Substitutions in a minibinder against bacterial acylphosphatase

The target was a bacterial acylphosphatase with this sequence: MCRLIAIVRGRVQGVGYRMFVLEHAQRLGLTGYVRNLPDGEVEVVAEGREEALQSLLTYLHRGPLGAIVREVETYWSEPTGAFDRFFIAR

The binder started from this sequence: SPERTEEFLRLLARALARRLSPEQKEALLEALEEALREGENVYDVVAAFFGENVGIDVDDIAEEVAEAGGFSPSDVLFRSEETARRFIEHLREQ

Co-folded model of the target and the binder:
Amino acid sequence: MCRLIAIVRGRVQGVGYRMFVLEHAQRLGLTGYVRNLPDGEVEVVAEGREEALQSLLTYLHRGPLGAIVREVETYWSEPTGAFDRFFIAR
Amino acid sequence: SPERTEEFLRLLARALARRLSPEQKEALLEALEEALREGENVYDVVAAFFGENVGIDVDDIAEEVAEAGGFSPSDVLFRSEETARRFIEHLREQ
């Protein structure tokens, strides 16, 4: 079990990115959240099996059809156990 | 449940259609039919269309519809070919 924090930069807001992340994270059995940041970035915090987190990271680099992902900055740490589901945060 | 998914798709289609001119709705429907033929994700096409042509983040609309109807996106939102066809039909009916 691991924790991934990702900051996604590019044309990633207003293009369906959060729902794209939600769908894949839930299918992968991950917990955590995704949200838009004020500076146009998207923040993803996910906990689960390392293999599932690596799969999510691959999706984060791709994004949905309308996205242009220029960078995915990642941080790895111990899981907190703080989440019981994956959701879109405010 | 299939019934909750169908209701969500209907409500989403109605909410989105209210934000489109007749010309935009027709263009979107044509793009969605092409997406089905090519095996592309229909929701992604909707999101790109609204971002480019309406200036609206469809994710916000989907969240609002889910909350208003008592749905959770995690419970009912799917993007299978079957649900995509049902969504397109609902949109056309608006």
């Amino acid at each position: 079990m691991c924790r991934l924090i990702a900051i996604v930069r590019g044309r990633v807001q207003g293009v369906g990115y959060r729902m794209f992340v939600l769908e894949h994270a839930q299918r992968l059995g991950l917990t955590g959240y995704v949200r838009n940041l004020p500076d146009g970035e998207v923040e993803v915090v996910a906990e689960g099996r390392e293999e599932a987190l690596q799969s999510l990271l691959t999706y984060l680099h791709r994004g949905p059809l309308g996205a242009i992902v220029r960078e995915v900055e990642t941080y790895w740490s111990e899981p907190t156990g703080a989440f019981d589901r994956f959701f879109i945060a405010r | 449940s299939p019934e909750r998914t169908e209701e969500f798709l209907r409500l989403l289609a109605r909410a989105l259609a209210r934000r489109l001119s007749p010309e935009q709705k027709e263009a979107l429907l044509e793009a969605l039919e092409e997406a089905l033929r090519e095996g592309e994700n229909v929701y992604d096409v909707v999101a790109a269309f609204f971002g480019e042509n309406v200036g609206i983040d469809v994710d916000d609309i989907a969240e609002e519809v889910a909350e208003a109807g008592g749905f959770s996106p995690s419970d009912v939102l799917f993007r299978s070919e079957e649900t995509a066809r049902r969504f397109i039909e609902h949109l056309r009916e608006q």

All structures and outcomes described here were computed by a predictive model rather than measured, and real binding may differ.

The first variant, D60→W in the binder's fourth helix, was predicted to be severely damaging relative to the starting design. D60 had formed a salt bridge with target R18, and with tryptophan there the binder could not be placed reliably. Trading a small acid for a bulky neutral ring probably left the arginine less well partnered. The starting design remained the template, the best design so far and the basis for the next comparison.

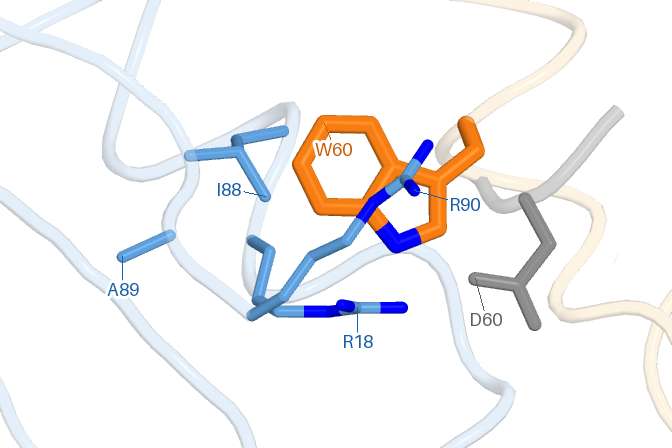
Binder D60→W beside target R18, I88 and R90, with the old side chain gray, the new one orange and target residues blue. Dashes in these pictures mark polar contacts in a single prediction; the discussion ignores those that don't recur across predictions.

A47→L, in the binder's third helix, was also predicted to be highly damaging. The alanine had only brushed target G14, V15 and G16, and the leucine variant had no dependable binding mode. Light contact need not mean spare room: so close to the target's loop, a larger side chain may simply not fit.

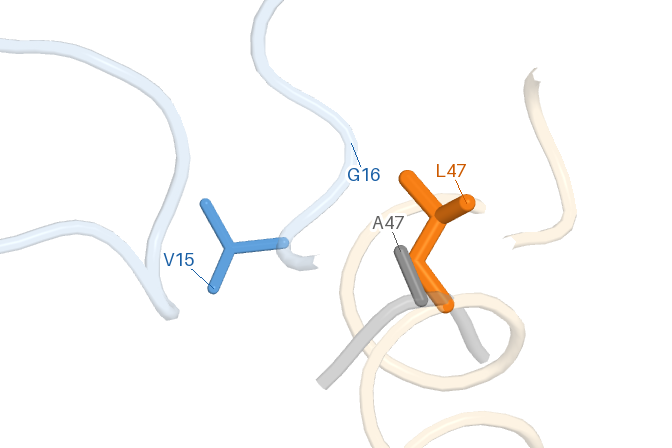
Binder A47→L next to target V15 and G16.

Combining Y43→F with D57→H was predicted to do great damage. Binder Y43 had rested against target M19, while D57, in a binder loop, had hydrogen-bonded to the backbone of target G14 and paired with target R18. No convincing complex remained. Losing the acid seems the larger chemical change, but its effect could not be separated from losing the tyrosine hydroxyl.

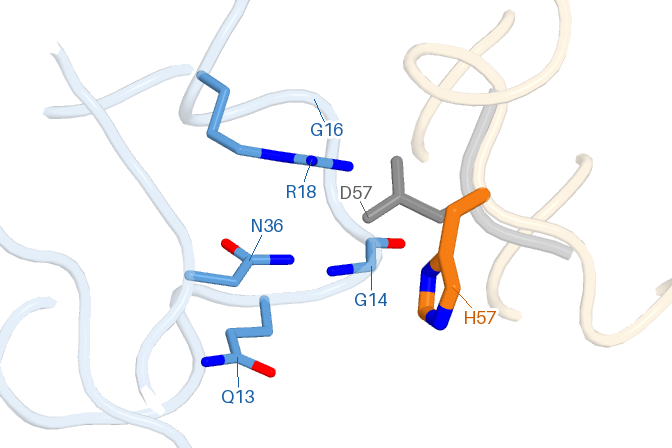
Binder D57→H, laid onto the template's pose, near target G14, G16 and R18.

The substitutions G51→S and P73→D were together predicted to be advantageous. In the third helix, S51 turned a glancing contact with target G14 into a hydrogen bond to its backbone. In a binder loop, P73 had skimmed target L22 and Q26, whereas D73 lay against target L22 and F87 and formed a salt bridge with target R85. Either change could have supplied the gain, and both entered the template.

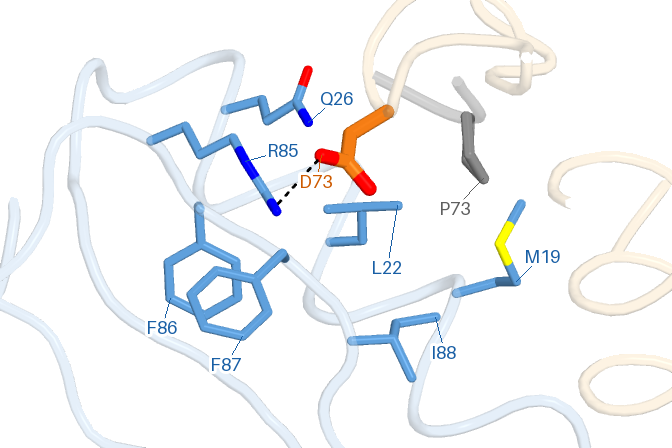
Binder P73→D among target L22, Q26, R85 and F87.

A variant carrying D60→A and L77→S was predicted to be strongly damaging. It removed both the acid that paired with target R18 and a loop leucine that nestled against L22, E23 and Q26 on a target helix. The binder's position became uncertain. Neither short replacement could plausibly do the old residue's job, though their shares of the loss were unknown.

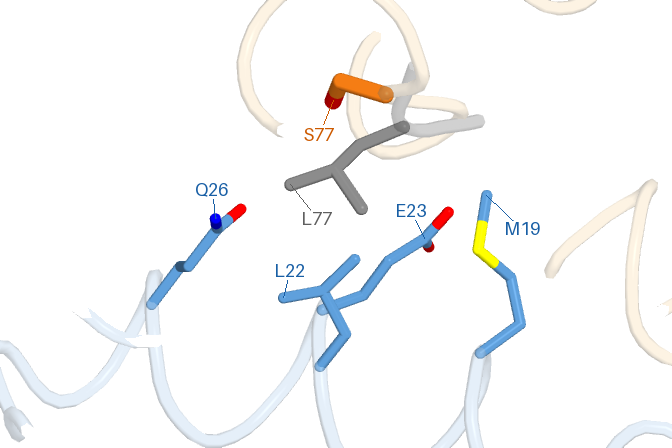
Binder L77→S facing target M19, L22, E23 and Q26.

On its own, the loop substitution F78→M was predicted to be advantageous. Phenylalanine and methionine alike made only marginal contact with target E23, so the contacts did not explain the improvement. M78 was carried forward in the template.

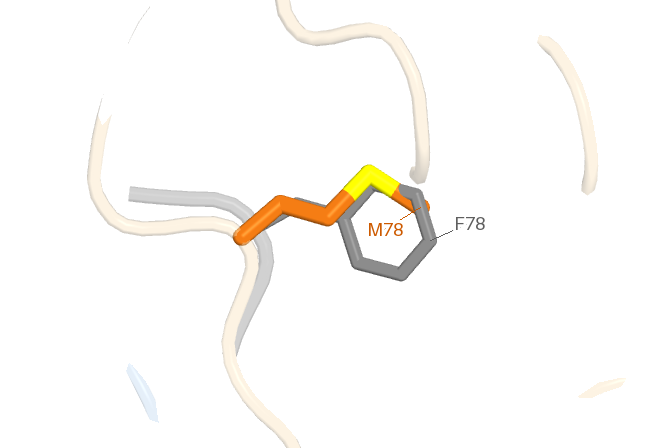
Binder F78→M, with no target residue near enough to be drawn.

For D57→S with L77→N, the predicted effect was severely damaging. Binder D57 had engaged target G14 and R18, and L77 had covered target M19, L22, E23 and Q26. The variant found no reliable placement. Serine cannot form a salt bridge, and asparagine is a polar substitute for leucine's hydrocarbon, so either substitution could have been responsible.

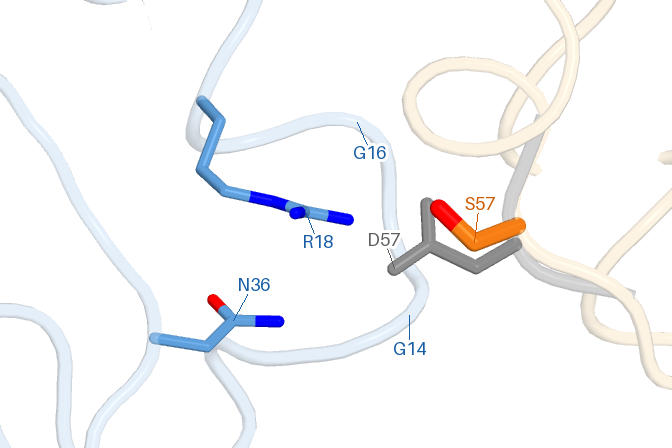
Binder D57→S, superimposed on the template's pose, with target G14, G16, R18 and N36.

L77→Y alone was predicted to be very damaging. Where leucine had spanned target M19, L22, E23 and Q26, tyrosine kept close contact only with E23, and binder R79 lost its hydrogen bond to target Q26. The long, rigid ring apparently fitted this helix surface less well than a compact branched chain and disturbed the neighbouring part of the binder loop.

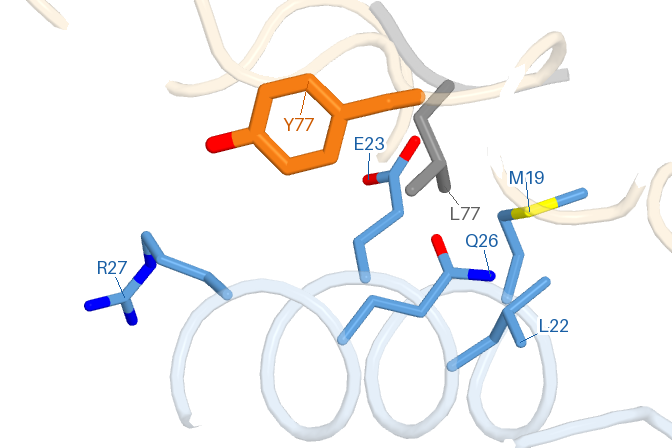
Binder L77→Y alongside target M19, L22, E23, Q26 and R27.

Introducing A48→E and R79→E was predicted to be heavily damaging. In the template, A48 on the third helix had sat against target L65, and R79 had hydrogen-bonded to target Q26. With both replaced, no trustworthy arrangement emerged. A charge beside the nonpolar leucine may have been costly, as may the charge reversal in a loop close to target E23.

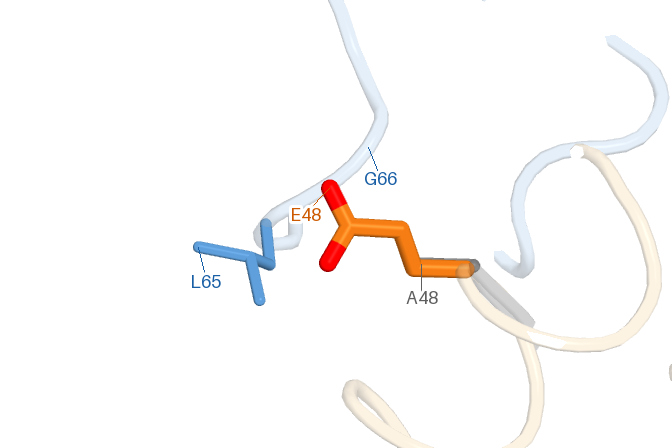
Binder A48→E beside target L65 and G66.

D60→E, paired with the reversion D73→P, was predicted to be strongly damaging. E60 preserved the salt bridge to target R18. P73, however, merely grazed target L22, giving up the salt bridge to target R85, the contact with F87 and a backbone hydrogen bond to Q26. Binder D57 also lost its hydrogen bond to target G14. Proline, which restricts the backbone and lacks an amide hydrogen, may have hindered the loop, or the longer glutamate may have shifted the residues around target R18.

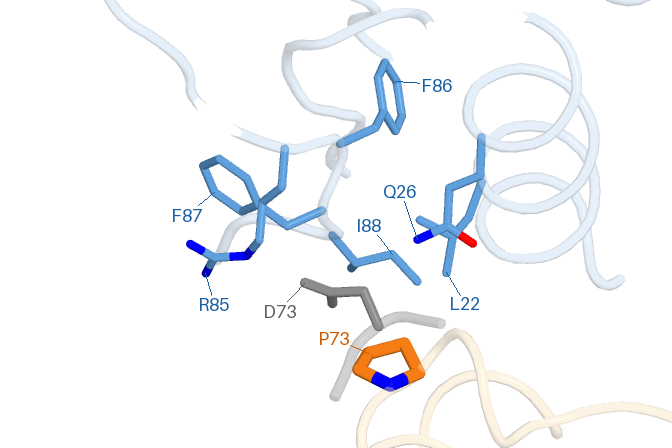
Binder D73→P near target L22, Q26, R85 and F87.

Two substitutions in the fourth helix, D59→L and E63→Q, were predicted to be severely damaging together. D59 had fitted against target G16, R18 and M19, hydrogen-bonding to the backbone of R18 and M19 and pairing with the R18 side chain. E63 had formed a salt bridge with target R90. The variant could not be docked with confidence. Leucine can make none of the aspartate's polar interactions, which made it the likelier cause, although this pair did not isolate it.

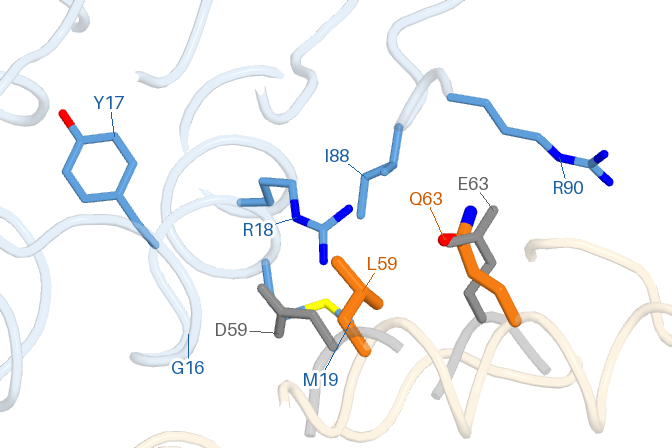
Binder D59→L and E63→Q with target G16, R18, M19, I88 and R90.

The prediction for D44→E with D57→T was likewise highly damaging. Binder D44, in the third helix, had leaned on target P64, and D57 had held target G14 and R18. No well-defined complex was obtained. Threonine lacks the charge to pair with arginine, and every replacement of D57 so far had fared badly, though always alongside a second substitution.

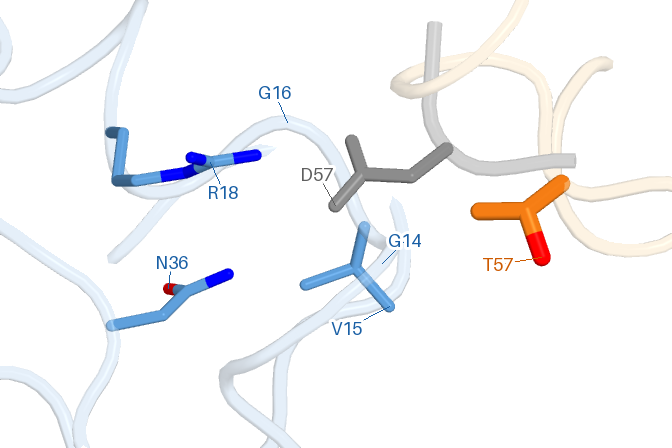
Binder D57→T near target G14, V15, G16 and R18.

When D44→E was combined with D73→M instead, it was predicted to be tolerated, with little net change. E44 kept the contact with target P64, reached target F20 and hydrogen-bonded to the backbone of target L65. M73 exchanged target Q26, R85 and F87 for M19. Elsewhere, binder N41 lost a hydrogen bond to target E23, and binder L77 lost its packing against target L22. Gains and losses may have cancelled, and the template was kept. The result also pointed to D57→T as the main problem in the preceding variant.

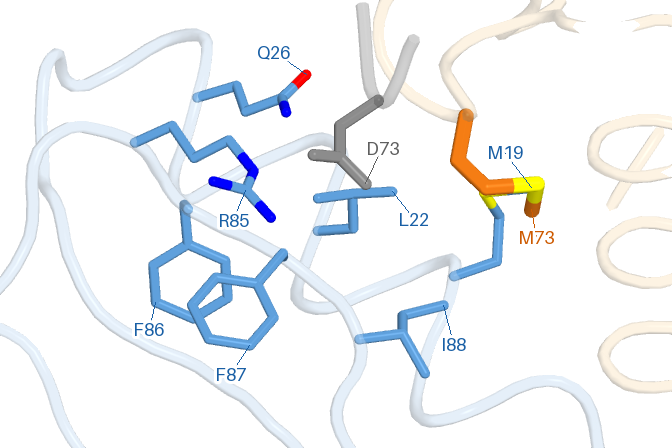
Binder D73→M among target M19, L22, Q26, R85 and F87.

Reverting S51→G while adding S74→E was predicted to be tolerated, leaving the design about level with the template. The hydrogen bond from binder position 51 to target G14 disappeared, but binder D59 gained one to the backbone of target Y17. Binder position 74 stayed at the fringe of target Q26. The serine therefore seemed dispensable, at least in this setting. Neither substitution was retained.

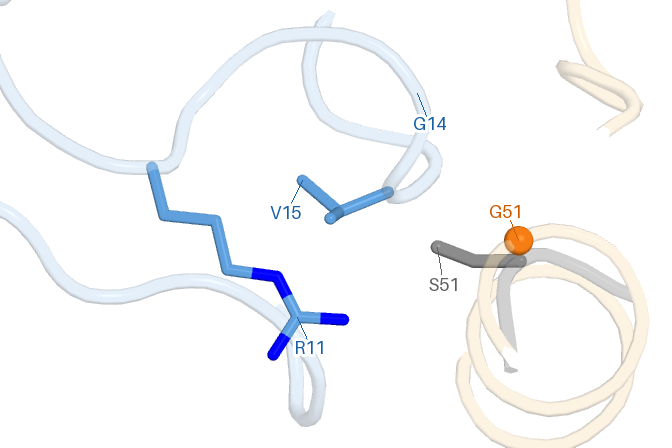
Binder S51→G next to target R11, G14 and V15.

A48→Y was predicted to be tolerated and essentially neutral. Tyrosine maintained the contact with target L65 and extended it to G66, while binder E63 gained a salt bridge with target R18. There appeared to be room for a large uncharged side chain here, but the extra contacts brought no overall benefit, and the template kept its alanine.

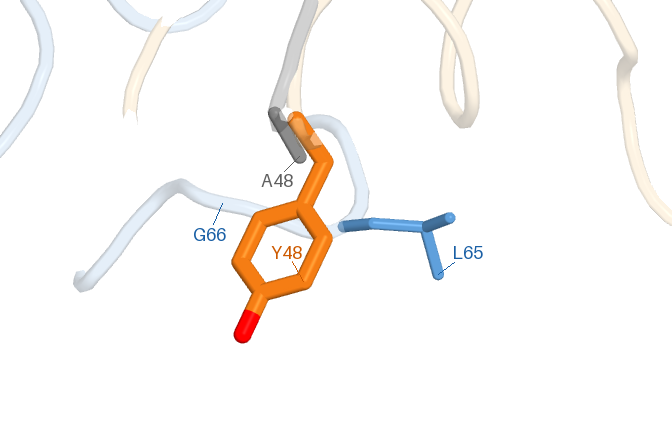
Binder A48→Y against target L65 and G66.

The single substitution D59→N was predicted to be severely damaging. The aspartate had tied together the backbone of target R18 and M19 and the R18 side chain, and without it the binder had no assured position. Asparagine is nearly the same size, but it is neutral and replaces an accepting oxygen with a donating amide group. This suggested that the site depended on the carboxylate itself and that similar shape was insufficient.

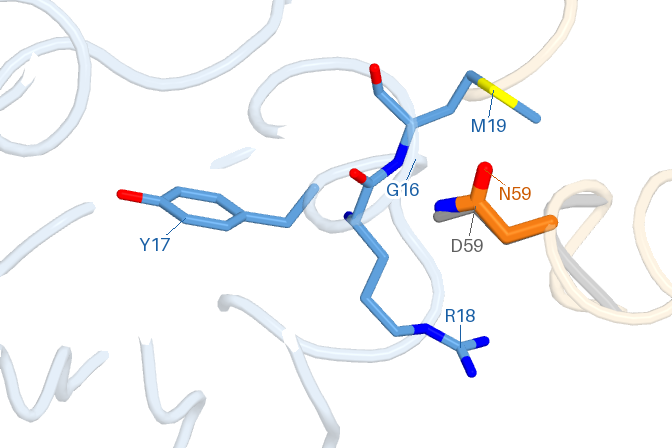
Binder D59→N, overlaid on the template's pose, with target G16, Y17, R18 and M19.

Together, E40→R and E63→Q were predicted to be advantageous. E40, in a binder loop, had made no consistent target contact, and R40 only just reached target L65. Q63 gave up the salt bridge to target R90 and settled against target I88. Both changes made the binder less negative, but whether charge or the new packing mattered was unclear. Both joined the template, which also made E63→Q an unlikely cause of the earlier loss alongside D59→L.

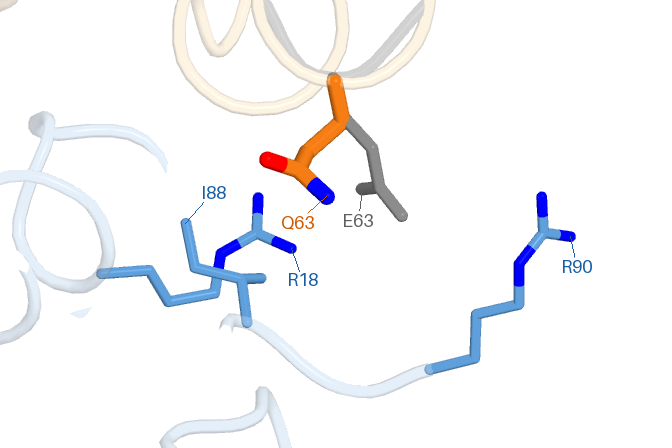
Binder E63→Q near target R18, I88 and R90.

Against this new template, D59→K was predicted to be strongly damaging. The aspartate's network with target G16, R18 and M19 gave way to a complex that could not be modelled reliably. Lysine cannot accept hydrogen bonds from backbone amides and would probably repel target R18, consistent with the need for a carboxylate inferred from the leucine and asparagine variants.

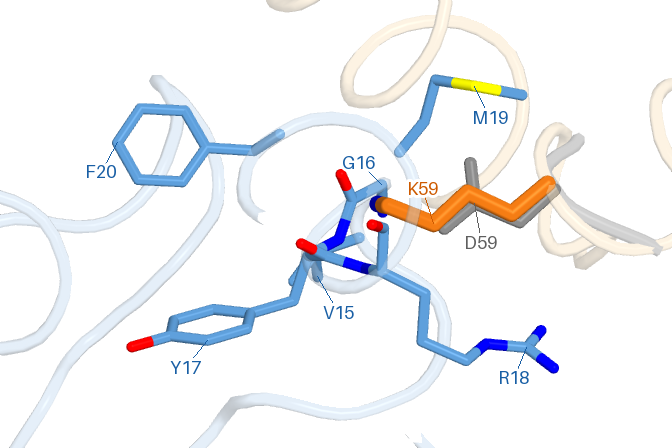
Binder D59→K, laid onto the template's pose, beside target G16, Y17, R18 and M19.

The best design overall carried E40→R, G51→S, E63→Q, P73→D and F78→M. It was predicted to be far better than the starting design, with a confidently modelled interface.

Its sequence was: SPERTEEFLRLLARALARRLSPEQKEALLEALEEALREGRNVYDVVAAFFSENVGIDVDDIAQEVAEAGGFSDSDVLMRSEETARRFIEHLREQ

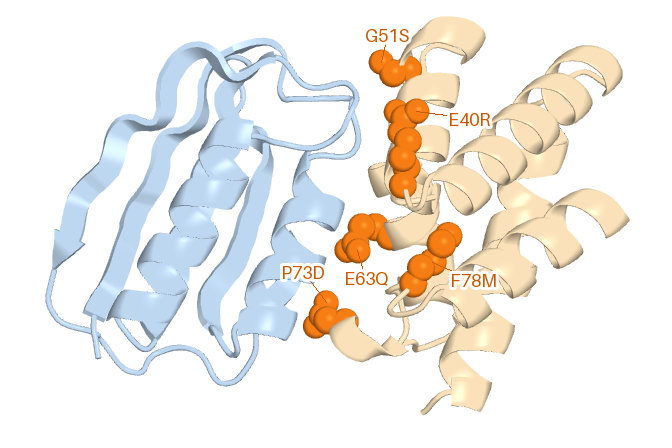
The whole final complex, with the target pale blue, the binder pale orange and side chains that differ from the start as orange spheres.

The predictions favored, above all, a cluster of binder aspartates facing the target from G14 to M19. The evidence was clearest for D59, whose carboxylate engaged both the target backbone and R18. Binder D57 linked target G14 to R18 and appeared important, although it was never changed alone, and D60 supplied a further acid for the same arginine. The other main feature was nonpolar contact with the target helix, where binder L77 lay across M19, L22, E23 and Q26, with binder Y43 and V76 also meeting target M19.

Around this core, the favored design used polar side chains: binder N41 at target E23, R79 at target Q26, S51 at target G14 and Q63 at target I88, with binder E67 and D73 pairing with target R90 and R85. Binder positions 44, 48, 51, 73 and 74 accepted some alternatives without net gain, mostly in pairs, while M78 helped for no evident reason.

The predictions argued against neutral or positive residues in the aspartate cluster, added bulk at binder A47, and tyrosine in place of L77. Less certainly, because they came in pairs, they also disfavored small polar residues at binder position 77, proline at 73, and glutamates at 48 and 79 together.